Substitution by substitution: a minibinder for a DUF2844 protein

The target is a DUF2844 domain-containing protein from an Acidobacteriota bacterium.

Target sequence: MIQRFQLGLLLLAAMIASAPRASAALGQPVRSVEGDRIMMQGELKIIPGEGFTVHQIATRAGITVKEYVSADGVVFGVSWHGSVFPDLSHLLGSYFAEFQRAAAAQATYRRRHIMVHTQKLVVETGGHMRDLRGRAYLPALLPAGASAAIVE

Starting minibinder: EEEEEKAEVFKEIYDFLSKYAKDDEQREEFAETLEDYQEQFAGVSASKLRRAYKKAKKILEKAIKEDELDGEDFMYNFMFYLMLYISEQ

Predicted structure:
Amino acid sequence: MIQRFQLGLLLLAAMIASAPRASAALGQPVRSVEGDRIMMQGELKIIPGEGFTVHQIATRAGITVKEYVSADGVVFGVSWHGSVFPDLSHLLGSYFAEFQRAAAAQATYRRRHIMVHTQKLVVETGGHMRDLRGRAYLPALLPAGASAAIVE
Amino acid sequence: EEEEEKAEVFKEIYDFLSKYAKDDEQREEFAETLEDYQEQFAGVSASKLRRAYKKAKKILEKAIKEDELDGEDFMYNFMFYLMLYISEQ
């Protein structure tokens, strides 16, 4: 007789574990976009596309960020436009470290166009002072039949 | 305190960039851009900002020593590397 199955106890008290906020970013589920909007203190607009949706965040600092979400609900691309660069460690998430290493290895200071193409990630930056723009995407996650040109 | 130190770093950044501006119009563009950076990166600690500034400045000082830059290319690259190092751990 052993009994006892009480597990009884409940300890489930309310650990309202604040779920760790999913870092917004490439490769993450669409539900992370609301966290991105909050972090950027921005306004969100959802714009339908062919086989994807664009979640556009207009930030208080005057940057427009677009997150491109596949029909499967995954962020496969991001783009930005504004007078300053956005925080790319947030937008690129787990891909930021490889971008940073690749960008630092170029060590270029004579161009306004930086292109990084690693095995999983493409990042392109460009524009002019006070009119900066760029994009990043994961080629493997592009919607079927779509070209990277949709991330603009 | 923290905000005063960040303001000092941004003043140092402006002083650095403005020495290489081609005219007063470009210096004003630098100032406007730095104001937007202050808002965009308001959550960054002063020590991280100063470290990022030193790294970006070192890259651009090498460029200055190696010869002329278009002022817009100079500012673009400085701001790119500043962002890159602000975002570093």

All structures and changes in binding described here come from computation, not experiment.

What happens when the binder takes Y76F and M79N together in helix 4? Y76 lies against the target's F85, R112, G126 and L132, hydrogen bonding to T125 and the backbone of R112 and G126. M79 touches target F85.

Prediction: The variant is a better predicted binder and becomes the incumbent, the design that further substitutions build on. F76 gives up the hydrogen bonds but keeps its neighbors and adds contact with target I114, while N79 reaches target L132. This largely nonpolar patch may suit a plain ring, though either substitution could be responsible.

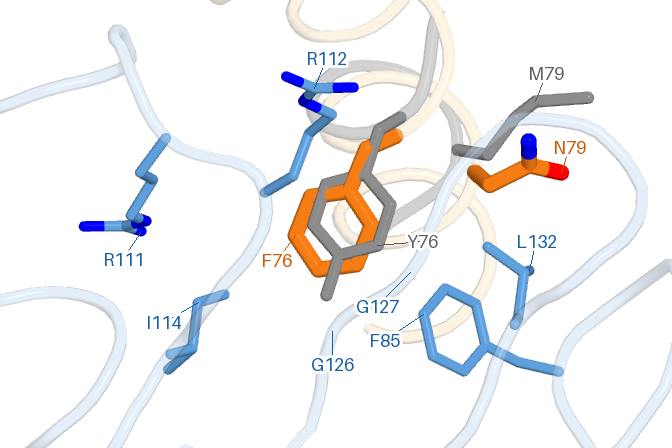
Y76F and M79N, with old side chains in gray, new ones in orange, and target residues including F85, R112, I114 and L132 in blue. The close-ups each come from a single predicted structure, whose polar contacts are dashed; the text goes by what most predictions agree on, which may be fewer bonds.

What does E32A do in helix 2, where the glutamate forms a salt bridge with target R130?

Prediction: Predicted binding is essentially unchanged, and the incumbent stays. Alanine still touches R130 and hydrogen bonds to it through its own backbone, so the salt bridge appears dispensable.

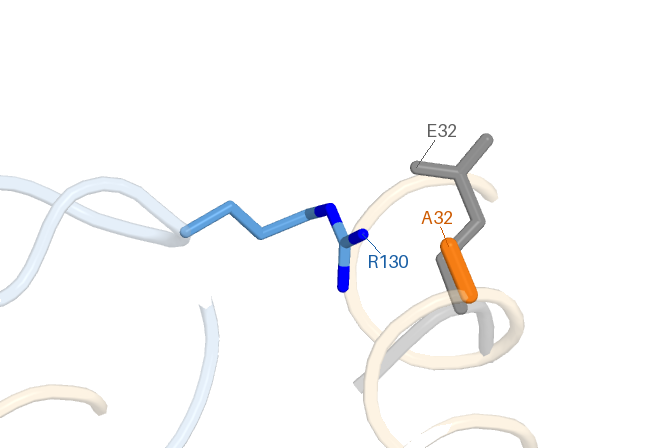
E32A beside target R130.

How do Y37R in helix 2 and Y81L in helix 4 fare? Y37 rests on target V84, and Y81 on target Y109.

Prediction: The predicted effect is negative, so both are dropped. R37 still meets V84, but L81 leaves Y109 and only grazes target A107. A charge beside a nonpolar valine and the loss of an aromatic contact are both plausible costs.

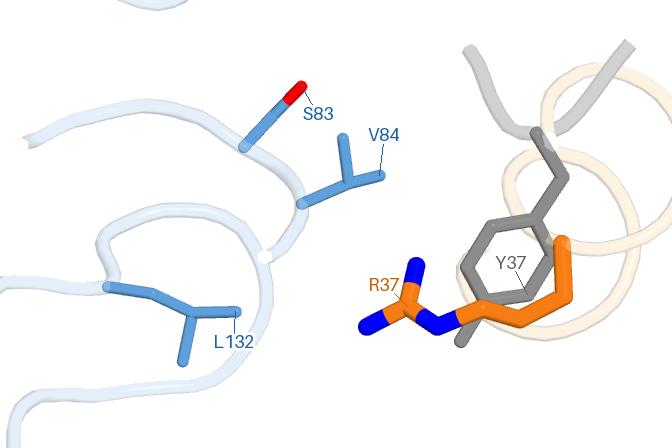
Y37R with target S83, V84 and L132.

What about E39K in helix 2 with D67N in the loop before helix 4? E39 touches target A61 and forms a salt bridge with R60, while D67 pairs with target R110.

Prediction: The variant is about level by the score and is not kept. K39 retains only A61, and N67 just brushes target Y109. Both salt bridges disappear, which suggests that neither contributes much.

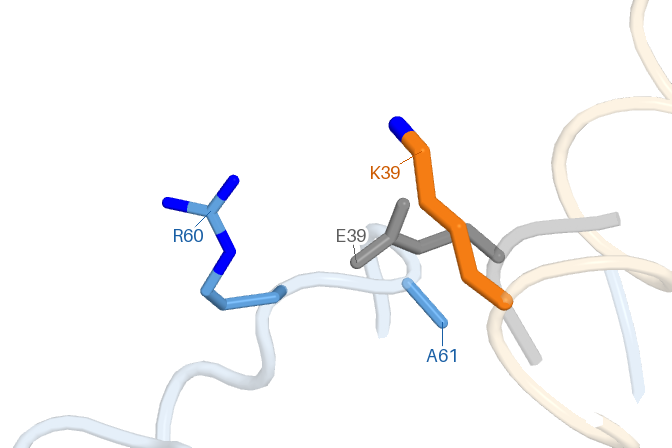
E39K near target R60 and A61.

What follows from F80V and E88K in helix 4? F80 sits among the target's F85, F99, A103 and I114, whereas E88 hardly reaches target Q100.

Prediction: Predicted binding is greatly reduced, and the incumbent stands. V80 keeps F85 and I114 but falls short of F99 and A103, while K88 remains peripheral. An underfilled hydrophobic pocket is the likeliest cause, although the charge reversal is not tested separately.

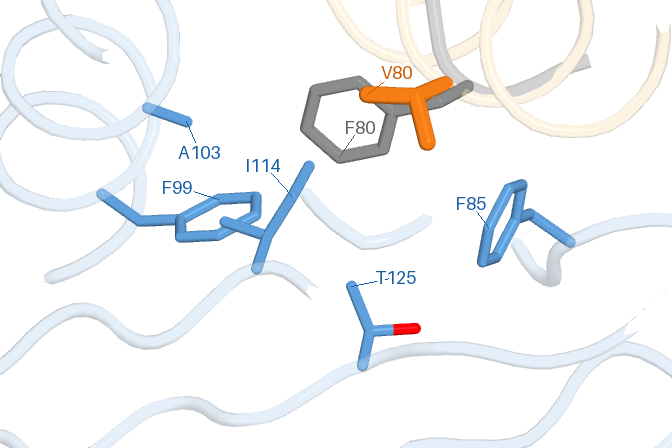
F80V among target F85, F99, A103 and I114.

How does the binder respond to A63M in helix 3 and S87H in helix 4? A63 contacts target Y109, and S87 touches target F96 and hydrogen bonds to target D87.

Prediction: The pair is computed to be roughly neutral and is left behind. M63 stays against Y109, and H87 preserves the serine's interactions while reaching target S89. Both sites seem to have room for more bulk without rewarding it.

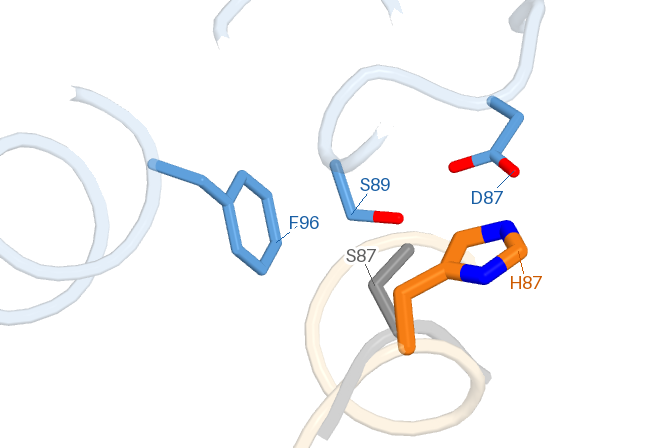
S87H with target D87, S89 and F96.

And E32D with A63V? The first shortens the side chain paired with target R130, and the second puts a branched residue where alanine meets target Y109.

Prediction: This is a poorer predicted binder, and it is set aside. Both residues keep their neighbors, but D32 loses the salt bridge and the backbone hydrogen bond. E32A shed that bridge harmlessly, so the cause may lie elsewhere, perhaps in the weaker helix-forming tendency of aspartate and valine.

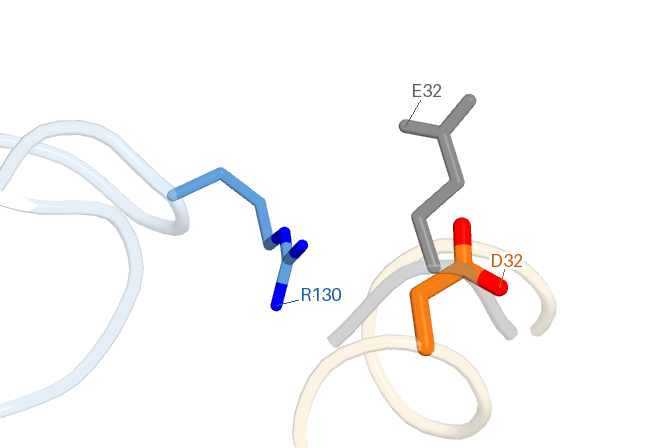
E32D next to target R130.

What does Q40F do on its own? This helix 2 glutamine lies against target V84 and hydrogen bonds to the backbone of target F85.

Prediction: The substitution is computed to be strongly unfavorable, so glutamine stays. The ring trades both interactions for contact with target I63 and P86. It cannot hydrogen bond to the target's backbone, and it may be too bulky to sit where the amide does.

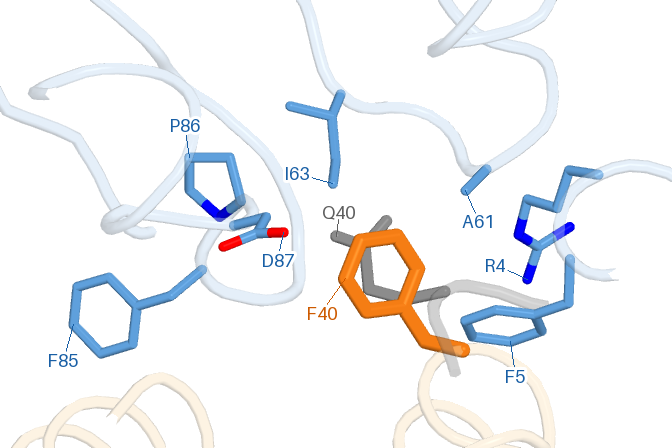
Q40F with nearby target residues, including I63, F85 and P86.

What if E39Q simply removes the charge from the binder residue that meets target R60 and A61?

Prediction: The predicted effect is negligible, leaving the incumbent in place. Q39 keeps A61 and lets go of R60, further evidence that this salt bridge is optional.

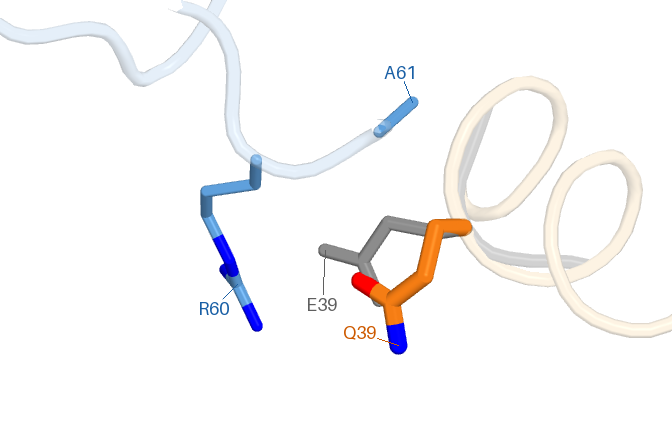
E39Q beside target R60 and A61.

How does E39P fare at the same site when joined by N77D in helix 4? N77 leans on target Y109 and hydrogen bonds to the backbone of target Y109 and R111.

Prediction: The variant is far inferior by the score and is discarded. P39 has no lasting contact with the target, and D77 loses the hydrogen bonds, only skimming target R110 and R112. Proline may distort helix 2, and aspartate lacks the amide's hydrogen bond donor. Either could account for the drop.

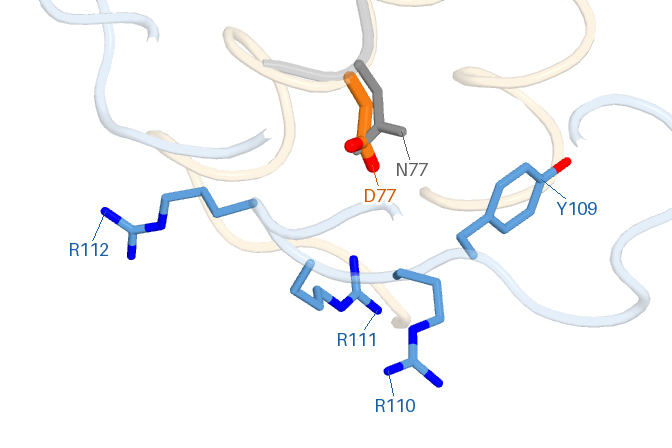
N77D alongside target Y109, R110, R111 and R112.

What is the effect of I59N, at a helix 3 position that touches target Y109?

Prediction: Predicted binding is reduced, and isoleucine is retained. Asparagine scarcely meets the tyrosine, which probably prefers a nonpolar surface to rest on.

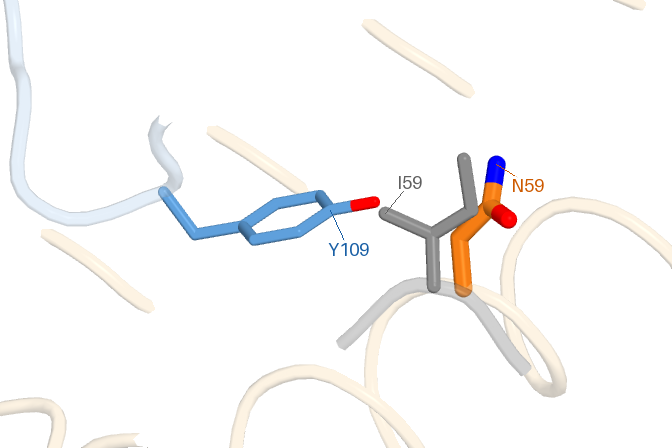
I59N near target Y109.

What happens when A63M, facing target Y109, is paired with E72M? E72 in helix 4 forms a salt bridge with target R112.

Prediction: The result is a much poorer predicted binder, and neither substitution is kept. M72 contacts target M129 instead of R112, and M63 loses steady contact with the target. Because A63M was tolerated alongside S87H, suspicion falls on the missing charge at 72, though this variant does not isolate it.

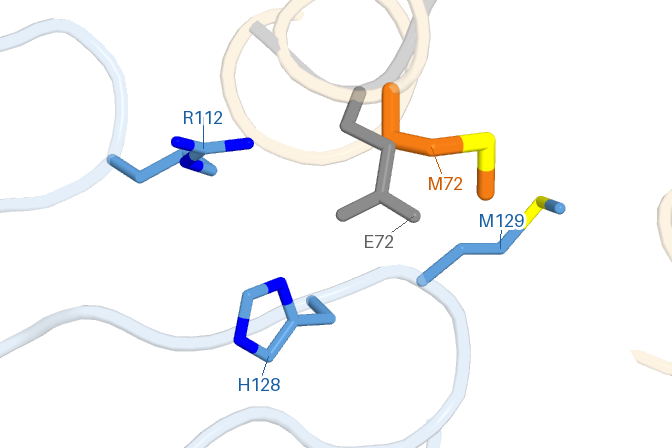
E72M with target R112, H128 and M129.

What comes of T33S and D36E in helix 2? T33 lightly touches the target's V84, M129 and R130. D36 contacts target V84, hydrogen bonds to S83 and forms a salt bridge with R130.

Prediction: The predicted effect is strongly negative, so the incumbent holds. E36 keeps the same interactions and S33 remains marginal, so these contacts do not explain the loss. The binder's E39 and Q40 do slip off target A61 and V84, which might reflect a shifted helix.

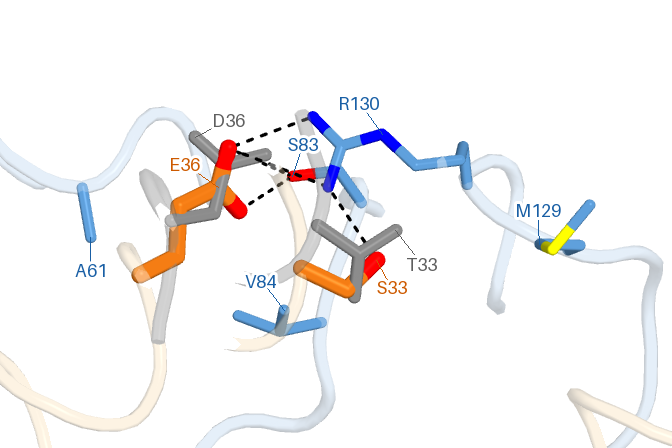
D36E and T33S with target S83, V84, M129 and R130.

How about D67Q in the loop with S87A in helix 4? D67 has its salt bridge to target R110, and S87 its hydrogen bond to target D87 and contact with F96.

Prediction: Predicted binding is improved, making this the new incumbent. Q67 lies against both Y109 and R110 of the target, while A87 keeps only F96. Since D67N and S87H each appeared in neutral variants, the gain may come from glutamine's longer reach, from a small helix-favoring residue beside F96, or from both.

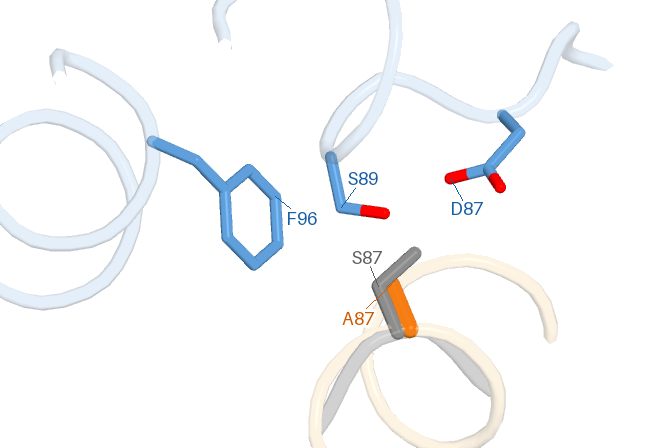
S87A with target D87, S89 and F96.

What does E39K do alone in this new background, where E39 touches target R60 and A61?

Prediction: Predicted binding is about the same, and glutamate stays. Lysine again keeps only A61, so the charge at this position seems to matter little.

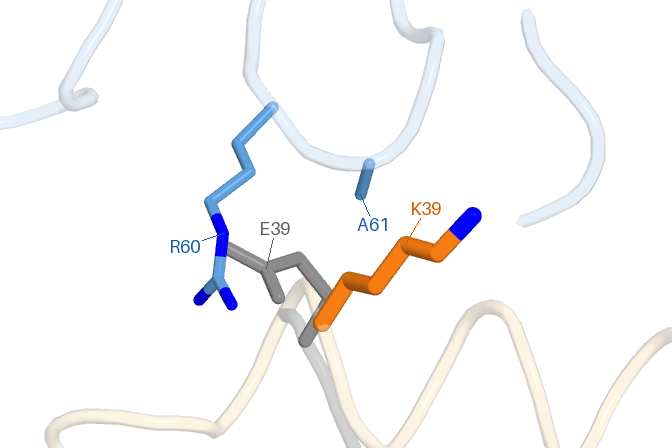
E39K beside target R60 and A61.

What about Q40E, which keeps the shape and adds a charge? Q40 now contacts target A61 and V84 and hydrogen bonds to the F85 backbone.

Prediction: The variant is inferior by the score and is not adopted. E40 hydrogen bonds to target T59 and touches I63, V84 and P86, but the bond to F85 is gone. Like phenylalanine, glutamate has no side-chain donor, which suggests that the amide matters here.

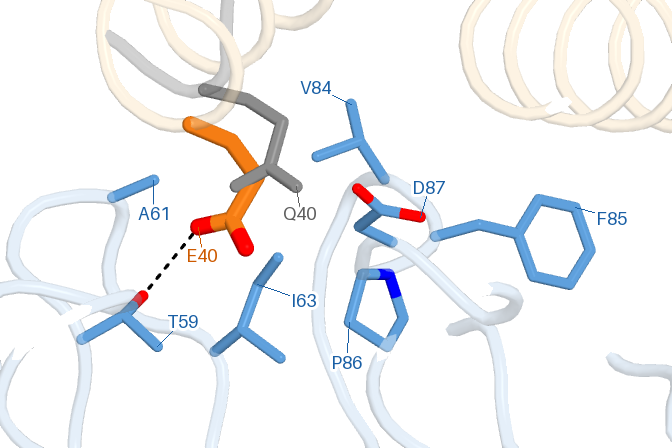
Q40E among target T59, I63, V84, F85 and P86.

How does Y37F fare, removing the hydroxyl from the helix 2 ring that rests on target V84?

Prediction: The substitution is computed to be favorable and joins the incumbent. F37 still rests on V84, and the binder's N79 now touches that valine and hydrogen bonds to the backbone of target S83 and F85, although a few contacts elsewhere are lost. Removing the hydroxyl may let N79 settle against the target. A preference for a nonpolar ring would also fit the Y37R variant.

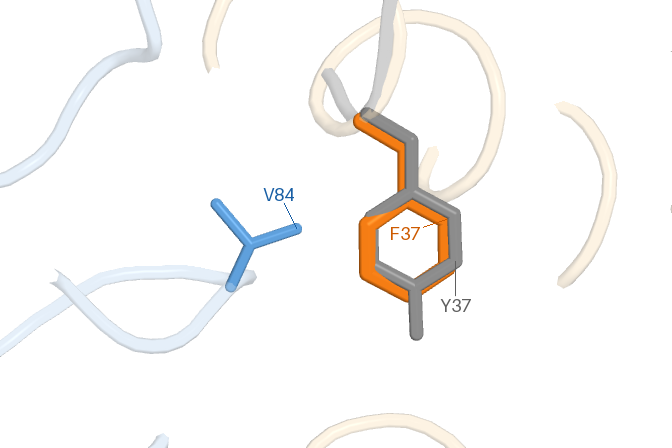
Y37F against target V84.

What do E29W in helix 2 and D73Y in helix 4 do together? E29 touches target M129, and D73 forms a salt bridge with target R112.

Prediction: Predicted binding is sharply reduced, and the incumbent remains. W29 contacts target M129 and R130, and Y73 contacts target R110 and R112 without the salt bridge. R130 also loses its bonds to the binder's T33 and D36. The large rings may disrupt the polar pairings around these arginines, but their shares cannot be separated.

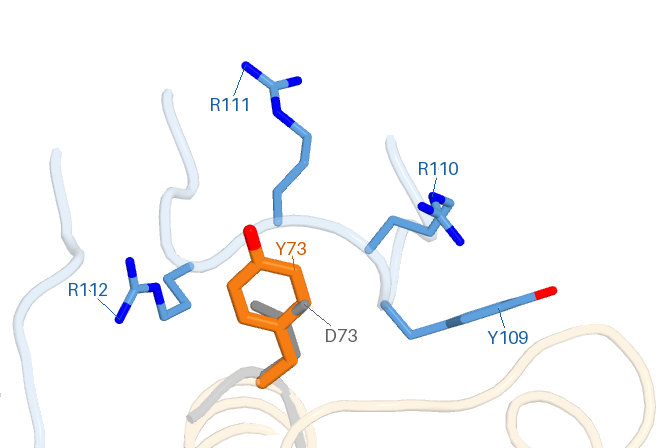
D73Y with target Y109, R110, R111 and R112.

The best design overall carries Y37F, D67Q, Y76F, M79N and S87A. It is a far better predicted binder than the start, and its interface is modelled with confidence.

Final sequence: EEEEEKAEVFKEIYDFLSKYAKDDEQREEFAETLEDFQEQFAGVSASKLRRAYKKAKKILEKAIKEQELDGEDFMFNFNFYLMLYIAEQ

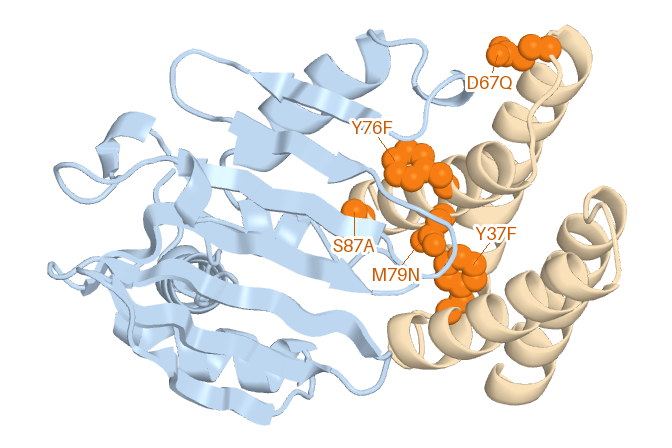
The final complex, with the target in pale blue, the binder in pale orange and side chains that differ from the start as orange spheres.

Against this target, the predictions favor a hydrophobic face on binder helix 4. F76 and F80 cover the target's F85, F99, I114 and L132, while M83, L84 and a small A87 extend that face toward target L88 and F96. They also favor phenylalanine at binder position 37 beside target V84, and nonpolar isoleucine at 59, whose replacement costs contact with target Y109.

Around that core, the favored design places amides at binder positions 40, 77 and 79, where they can reach the target's backbone, and glutamine at 67. It keeps D36 facing target R130, and E72 and D73 facing target R112. Several of these preferences rest on paired substitutions and are therefore tentative. The salt bridges from binder positions 32, 39 and 67 appear optional.

The predictions argue against an aromatic or acidic residue at binder position 40 and asparagine at 59. With less certainty about the individual culprit, they also disfavor shrinking F80 or Y81, adding charge at 37 or 77, lengthening D36, putting proline in helix 2, and replacing the acids at 72 and 73 with bulky neutral side chains.